The target was a PTS EIIB type-4 domain-containing protein from unclassified Elusimicrobiota.

Target sequence: MPIILARIDDRLVHGQVVEGWLRVINAGFIVVVNDAVAGDEMQSALYSISIPPGIKIECLTVRDAVKKFTCGYFEKEKVLVLFSNPSDVLELIKGGARLDSVNVGGLHFSEGKQQIGKGLSVDEQDVTALQEIAKAGVELEGRVLPMDERLNVIELIAKHYKKEN

Starting minibinder: GRPRFEELAPGLTPEEREYLRRRWEEGRVRALVDILLEARYLGRPAADDPELAAILRFVMRYIAWARRQ

This is the structural model for those sequences.
Amino acid sequence: MPIILARIDDRLVHGQVVEGWLRVINAGFIVVVNDAVAGDEMQSALYSISIPPGIKIECLTVRDAVKKFTCGYFEKEKVLVLFSNPSDVLELIKGGARLDSVNVGGLHFSEGKQQIGKGLSVDEQDVTALQEIAKAGVELEGRVLPMDERLNVIELIAKHYKKEN
Amino acid sequence: GRPRFEELAPGLTPEEREYLRRRWEEGRVRALVDILLEARYLGRPAADDPELAAILRFVMRYIAWARRQ
């Protein structure tokens, strides 16, 4: 399986955090899955400078990521895949990409979100997508950095998230 | 190689030159890019902030130089 870490981080490529993960995982390829970023040449160019030398990077729409991860395009790669939100992860899974675990690394607070843990704020759309990911048999673990305690994100939702009627 | 700082510096104020030269000589162009990425994440356009605009111009000149190599 080419994906050695799948991470949700709403900052996507956040240099020091991504570099910290690259130090403990043996990834040679970063794939950013985000429709807005895939269409933004400036953003892609900035990412290419931000990552360590020798690491490949590709920015893809969710649709193109589904295609490339299911057709063998990355089969000989060791990939860190980055998403900005849980809904895009769910779409990749529904499209046929296999994931055993997803690191929920950063979902920062904004209006309409509720904090469920350190660096983890979610709204109803996020909760729905995270719950569907878990129903598909995928682990959801919360860590910002590799050395942090591995938190159970579904338990954090159950304990701290208040559904609106 | 790499470009000389003076190839990237036209049009910068003395204060901008001092700040960017320090980052450049320390090899910290990635830190400048991270500042630009954070601003874009927060929805803060470089056109509205002279410091961000200077950083953007410097980084874009670096990118243009890199593409010619």
């Amino acid at each position: 399986m080419p994906i050695i870490l799948a991470r949700i981080d709403d900052r996507l490529v956040h240099g020091q955090v991504v570099e910290g993960w690259l130090r403990v995982i043996n990834a040679g390829f970063i794939v950013v899955v985000n429709d807005a970023v895939a269409g933004d040449e400036m953003q892609s160019a900035l990412y290419s400078i931000s990552i360590p030398p020798g690491i490949k990077i590709e920015c893809l729409t969710v649709r193109d990521a589904v295609k490339k991860f299911t057709c063998g395009y990355f089969e000989k790669e060791k990939v860190l895949v980055l998403f900005s939100n849980p809904s895009d992860v769910l779409e990749l899974i529904k499209g046929g990409a296999r994931l055993d675990s997803v690191n929920v690394g950063g979902l920062h607070f904004s209006e309409g979100k509720q904090q469920i843990g350190k660096g983890l704020s979610v709204d109803e759309q996020d909760v729905t997508a995270l719950q569907e990911i878990a129903k598909a048999g995928v682990e959801l673990e919360g860590r910002v950095l590799p050395m942090d305690e591995r938190l159970n994100v579904i338990e954090l939702i159950a304990k701290h998230y208040k559904k609106e009627n | 190689g790499r470009p000389r700082f003076e190839e990237l510096a036209p049009g910068l104020t003395p204060e901008e030159r001092e700040y960017l030269r320090r980052r450049w000589e320390e090899g910290r162009v990635r830190a400048l890019v991270d500042i630009l990425l954070e601003a874009r994440y927060l929805g803060r356009p470089a056109a509205d902030d002279p410091e961000l605009a200077a950083i953007l111009r410097f980084v874009m000149r670096y990118i243009a130089w890199a593409r010619r190599q």

All structures and binding outcomes here were predicted by computer, not measured.

## Candidate 1

The binder's aspartate 34 went to glycine, leucine 37 to aspartate and tyrosine 41 to arginine, and predicted affinity fell sharply from the starting design. These helix 3 residues had contacted the target's Ser50, Leu46/Tyr47 and Asp10/Arg11, respectively. No reliable pose emerged, possibly because a charge was poorly suited to the hydrophobic site Leu37 had filled.

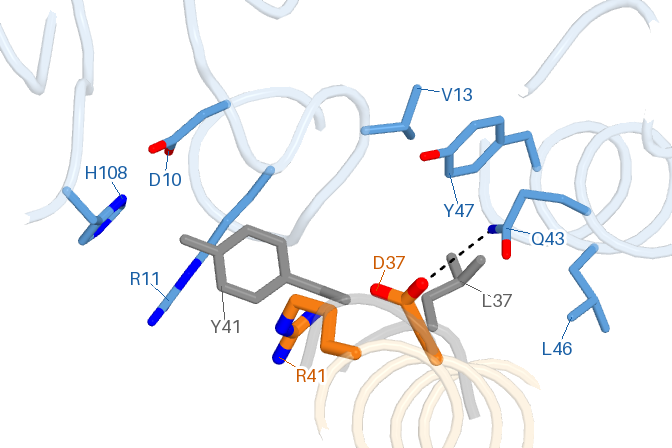
Leucine 37 to aspartate and tyrosine 41 to arginine, with old side chains gray, new ones orange, and target residues including Arg11 and Leu46 blue. Dashes in these pictures mark polar contacts in a single prediction; the discussion ignores those that don't recur across predictions.

## Candidate 2

Mutating valine 29 to glycine, leucine 36 to threonine and tyrosine 41 to phenylalanine left predicted affinity about level. Thr36 still met target Leu46. Phe41, lacking a hydroxyl, lost the hydrogen bond to target Asp10 but added packing against target His108, perhaps an even trade.

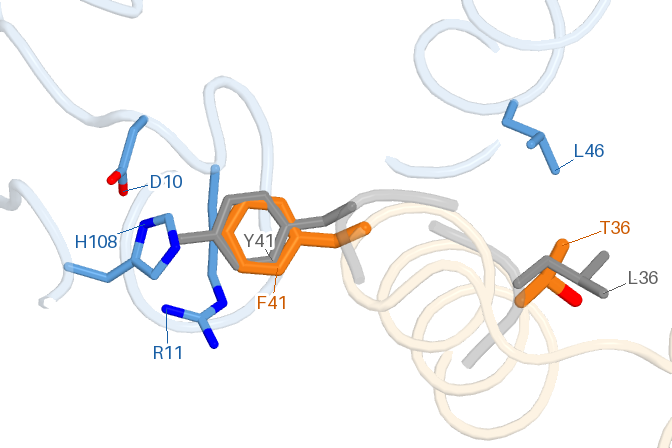
Tyrosine 41 to phenylalanine and leucine 36 to threonine, with target Asp10, Arg11, Leu46 and His108.

## Candidate 3

With aspartate 34 to asparagine, leucine 37 to isoleucine and isoleucine 63 to valine, predicted affinity fell steeply. Asn34 lost the hydrogen bond to target Ser50, and the shorter Val63, on helix 4, only grazed target Ala45 and Ile49. Ile37 kept leucine's partners, though its different branching may have fitted them less well.

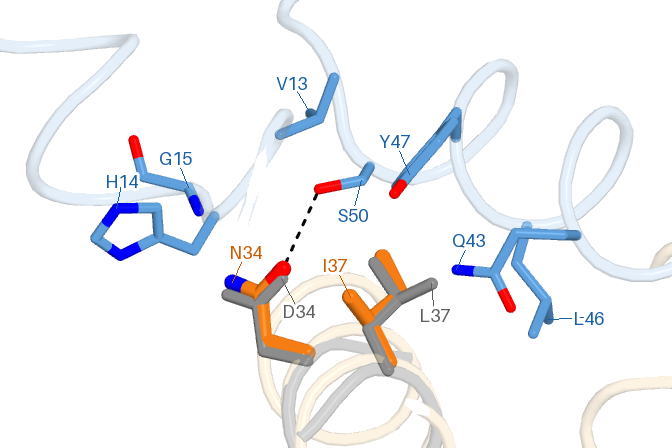
Leucine 37 to isoleucine and aspartate 34 to asparagine, with target Leu46, Tyr47 and Ser50.

## Candidate 4

Arginine 30 to asparagine, aspartate 34 to leucine and tyrosine 41 to phenylalanine lowered predicted affinity. Asn30 no longer reached target Ile49, and hydrogen bonds to target Ser50 and Asp10 disappeared. Leu34's new contacts with target His14 and Val18 apparently did not compensate.

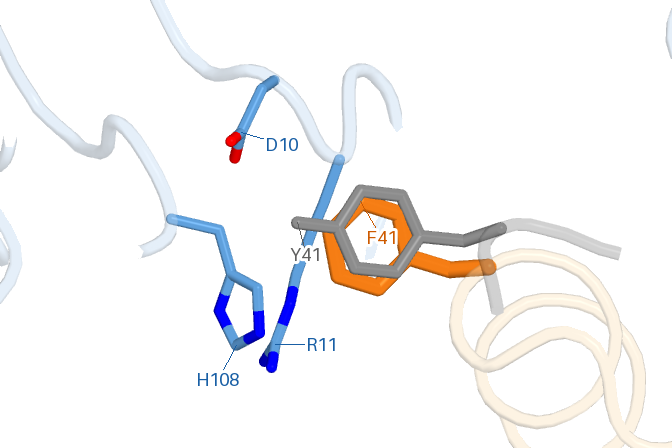
Tyrosine 41 to phenylalanine beside target Asp10, Arg11 and His108.

## Candidate 5

This candidate combined valine 29 to phenylalanine, leucine 37 to isoleucine and arginine 40 to glutamine. Predicted affinity fell a long way. Phe29 settled against target Ile49, but Ile37 lost target Leu46, and neutral Gln40 gave up the salt bridge to target Asp40 while still bonding to target Gln43.

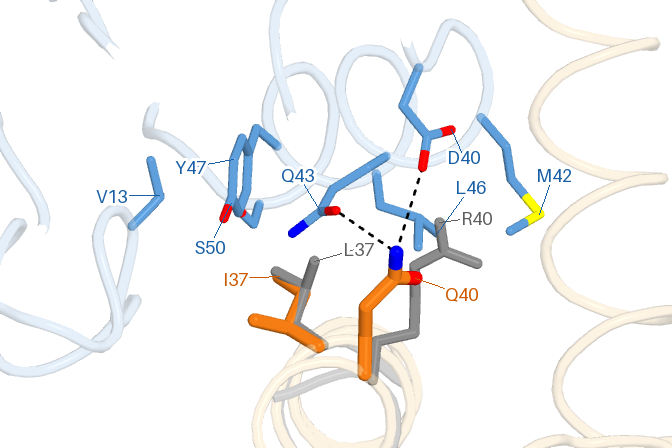
Leucine 37 to isoleucine and arginine 40 to glutamine, with target Asp40, Gln43, Leu46 and Tyr47.

## Candidate 6

After arginine 40 to isoleucine, methionine 60 to lysine and arginine 67 to glutamine, predicted affinity held steady. Lys60 still lay against target Met42, plausibly using its hydrocarbon stem. Ile40 lost the salt bridge to target Asp40, so that link was either dispensable or offset, perhaps by a new hydrogen bond from binder Tyr41 to target His108.

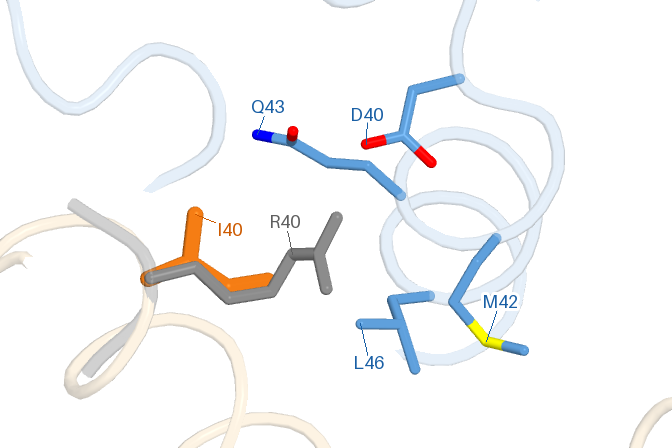
Arginine 40 to isoleucine near target Asp40, Met42, Gln43 and Leu46.

## Candidate 7

Arginine 30 to tyrosine, glutamate 38 to alanine and arginine 67 to asparagine brought a large fall in predicted affinity, leaving the starting design as the current lead. Arg30 had rested on target Ile49 and Ser50, and Glu38 had paired with target Arg11. The bulky ring or the lost charge may have mattered, but the binder could not be placed reliably.

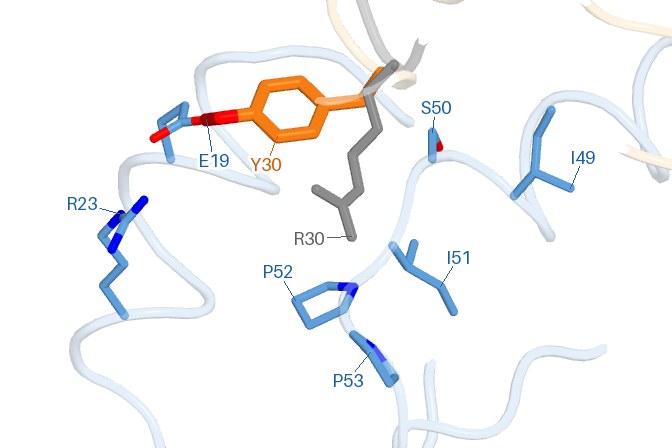
Arginine 30 to tyrosine near target Glu19, Ile49 and Ser50.

## Candidate 8

With valine 33 to alanine, tyrosine 41 to tryptophan and leucine 56 to glutamate, predicted affinity rose, and this became the current lead. Trp41 hydrogen-bonded to the backbone of target Asp10 and laid its broad ring against target Arg11 and His108. Ala33 kept target Ile49 but lost Leu46, Glu56 only brushed target Met42, and binder Val29 closed onto target Ile49. No single mutation could be credited.

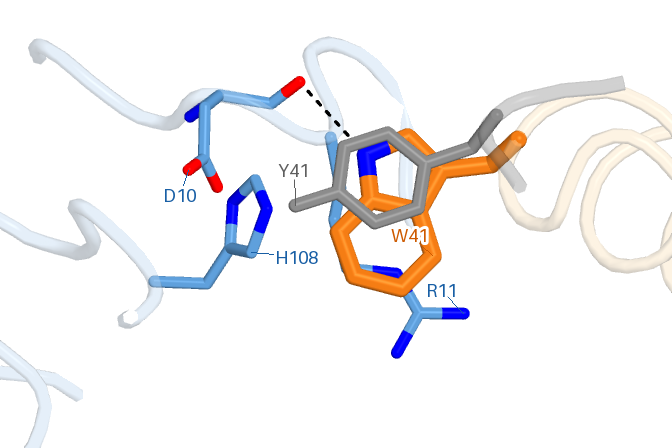
Tyrosine 41 to tryptophan beside target Asp10, Arg11 and His108.

## Candidate 9

Glutamate 38 to glutamine, tryptophan 41 to glutamate and methionine 60 to valine sent predicted affinity far below the current lead's. There was no dependable pose. Glu38 had only skimmed target Arg11, so likelier causes were losing the ring against target Arg11 and His108 or shortening the side chain on target Met42.

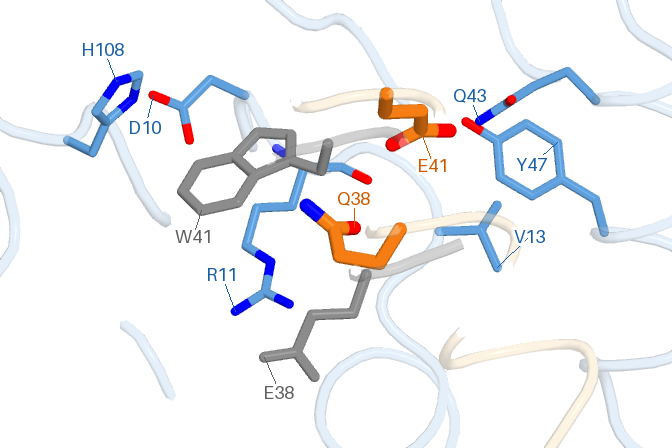
Tryptophan 41 to glutamate and glutamate 38 to glutamine, overlaid on the earlier pose, with target Asp10, Arg11 and His108.

## Candidate 10

Arginine 2 to glutamate, arginine 30 to lysine and tryptophan 41 to tyrosine raised predicted affinity, and all three were carried forward. Lys30 preserved a salt bridge to target Glu19 and leaned on target Ser50 instead of bonding to its backbone. Tyr41 packed against target Asp10, Arg11 and His108, hydrogen-bonding to the histidine. Binder position 2, in a loop, made no lasting contact in either form.

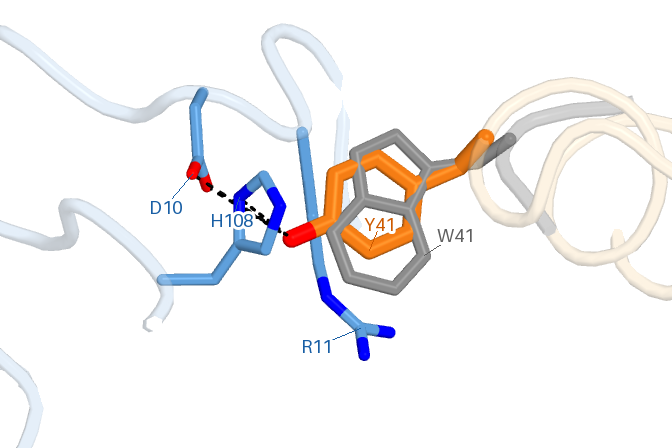
Tryptophan 41 to tyrosine beside target Asp10, Arg11 and His108.

## Candidate 11

When leucine 37 went to isoleucine, tyrosine 41 to phenylalanine and glutamate 56 to leucine, predicted affinity fell. All three kept the same neighbours, but Phe41 could not hydrogen-bond to target His108. That loss, or isoleucine's shape against target Leu46 and Tyr47, may have contributed.

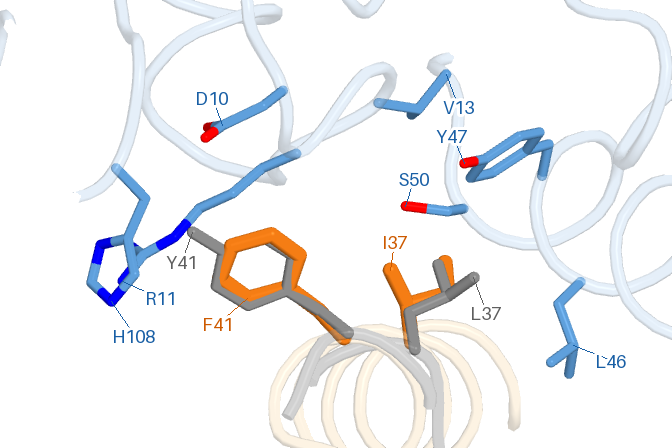
Leucine 37 to isoleucine and tyrosine 41 to phenylalanine, with target Arg11, Leu46, Tyr47 and His108.

## Candidate 12

Valine 29 to isoleucine, leucine 32 to proline and alanine 66 to lysine cut predicted affinity heavily. The binder shifted, moving residue 29 from target Ile49 to Gly15 and breaking the polar links to target Glu19 and Ser50. Although Leu32 had made no stable contact, proline lacks a backbone hydrogen-bond donor and may have distorted helix 3.

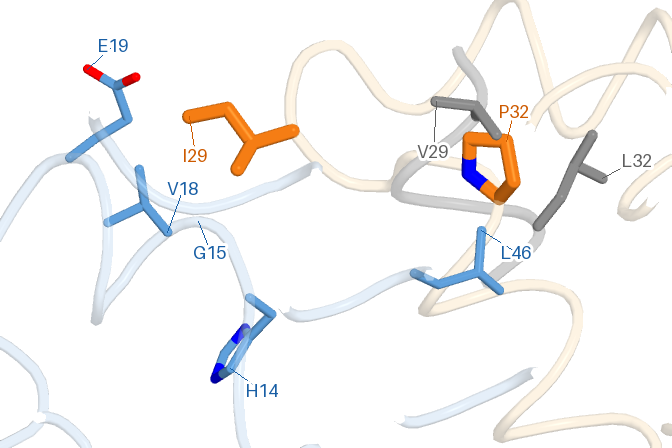
Valine 29 to isoleucine and leucine 32 to proline, with the old binder overlaid on the new pose near target Gly15, Glu19 and Leu46.

## Candidate 13

The mutations were lysine 30 to glutamine, leucine 37 to tyrosine and tyrosine 41 to phenylalanine, and predicted affinity fell markedly. Gln30 lost the salt bridge to target Glu19. In a shifted pose, Tyr37 took over target Asp10 and Arg11, while Phe41 moved toward target Ala36 and Val37. Tyrosine was probably too large for leucine's site.

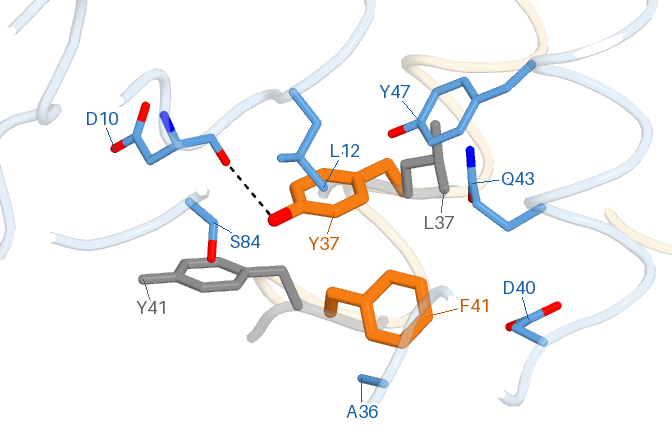
Leucine 37 to tyrosine and tyrosine 41 to phenylalanine, with the old binder overlaid on the new pose near target Asp10, Ala36 and Gln43.

## Candidate 14

Following arginine 28 to glycine, tyrosine 41 to tryptophan and alanine 66 to lysine, predicted affinity rose, making this the current lead. Trp41 lay against target Arg11 and His108 without tyrosine's hydrogen bond, while binder positions 28 (loop) and 66 (helix 4) had no persistent contacts before or after. The contacts did not explain the gain.

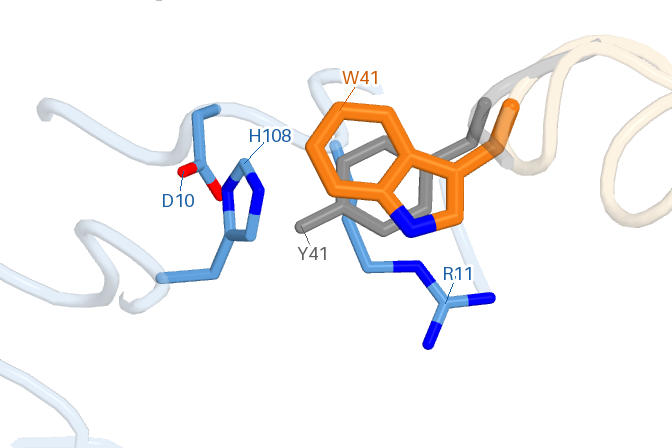
Tyrosine 41 to tryptophan with target Asp10, Arg11 and His108.

## Candidate 15

Alanine 33 to threonine, glutamate 56 to leucine and arginine 67 to glutamate reduced predicted affinity. Thr33 reached target Leu46 as well as Ile49, while the other two positions stayed peripheral. The added contact did not explain the fall, though threonine's branched side chain generally suits a helix less well than alanine.

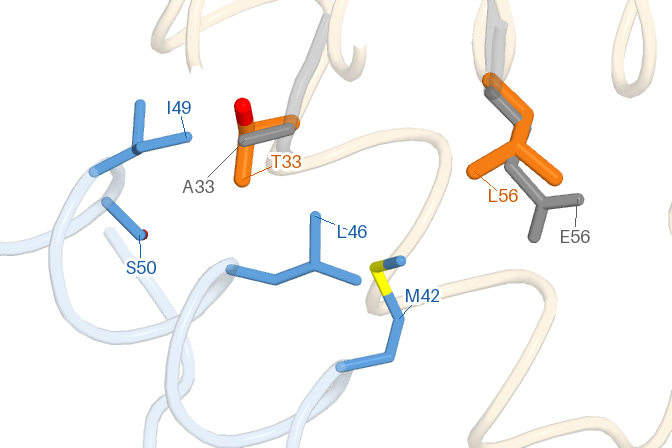
Alanine 33 to threonine and glutamate 56 to leucine, with target Met42, Leu46 and Ile49.

## Candidate 16

With arginine 40 to alanine, tyrosine 62 to phenylalanine and isoleucine 63 to threonine, predicted affinity dropped sharply. Phe62 stayed on target Ile49, but Ala40 lost target Asp40 and Gln43, and the smaller, polar Thr63 hardly reached target Ala45 and Ile49. Since candidate 6 had tolerated losing Arg40, looser packing at position 63 was a plausible contributor.

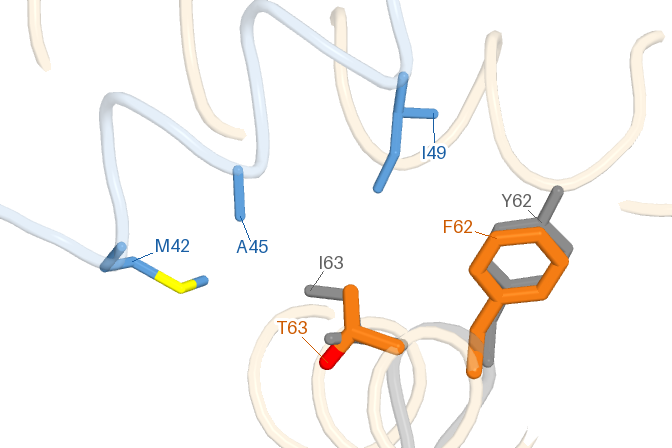
Isoleucine 63 to threonine and tyrosine 62 to phenylalanine, with target Met42, Ala45 and Ile49.

## Candidate 17

Alanine 33 to leucine, arginine 40 to glutamate and arginine 67 to leucine produced a steep fall in predicted affinity. The binder's placement was uncertain. Leu33 may have crowded target Ile49, where alanine had fitted, and Glu40 may have repelled target Asp40, arginine's former partner.

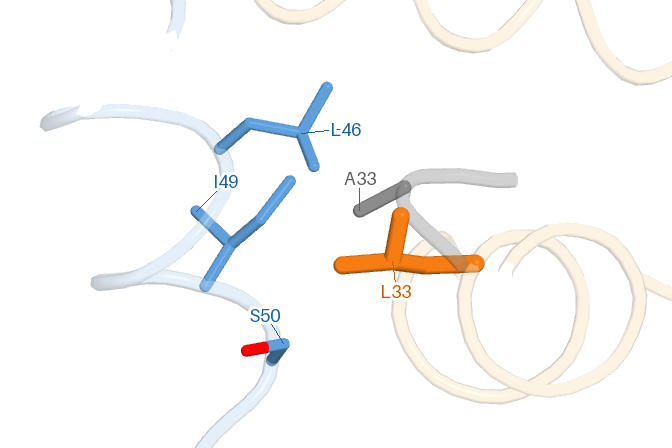
Alanine 33 to leucine near target Leu46, Ile49 and Ser50.

## Candidate 18

Aspartate 34 to asparagine, leucine 36 to glycine and isoleucine 63 to methionine left predicted affinity essentially unchanged, and were not kept. Met63 maintained hydrophobic packing on target Ala45 and Ile49. Asn34 and Gly36 loosened their hold on target Ser50 and Leu46, perhaps balanced by new contacts from other binder residues to target Leu46 and Met42.

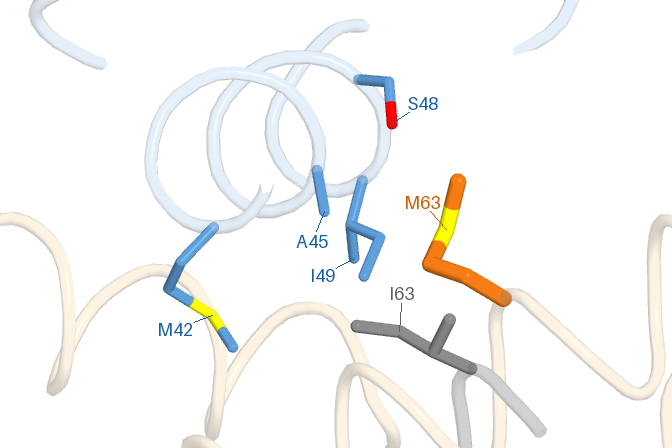
Isoleucine 63 to methionine near target Met42, Ala45 and Ile49.

## The final design and what the predictions favored

Candidate 14 was the best overall, with predicted affinity far above the start and a confidently modelled interface. It carried arginine 2 to glutamate, arginine 28 to glycine, arginine 30 to lysine, valine 33 to alanine, tyrosine 41 to tryptophan, leucine 56 to glutamate and alanine 66 to lysine.

Final sequence: GEPRFEELAPGLTPEEREYLRRRWEEGGVKALADILLEARWLGRPAADDPELAAIERFVMRYIAWKRRQ

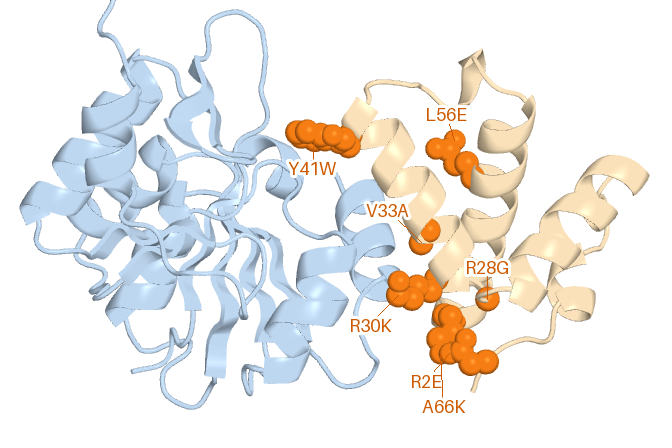
The final complex, with the target pale blue, the binder pale orange and side chains changed from the start as orange spheres.

Mutations always came in groups, so individual preferences were inferred. The predictions favored hydrophobic cover for the target's helical surface: binder Leu37 on Leu46 and Tyr47, and isoleucine or methionine at binder position 63 on Ala45 and Ile49. The binder's Val29, Leu36, Met60, Tyr62 and small Ala33 completed that face. They also favored tryptophan or tyrosine at position 41, against target Arg11 and His108. The binder's Lys30 and Asp34 met target Ser50, and its Arg40 paired with target Asp40, though the polar bonds from positions 34 and 40 could sometimes be spared.

The predictions argued against replacing Leu37, even with isoleucine, and against a charge at binder position 41, an acid at 40, a smaller residue at 63, extra bulk at 33 or a proline within helix 3.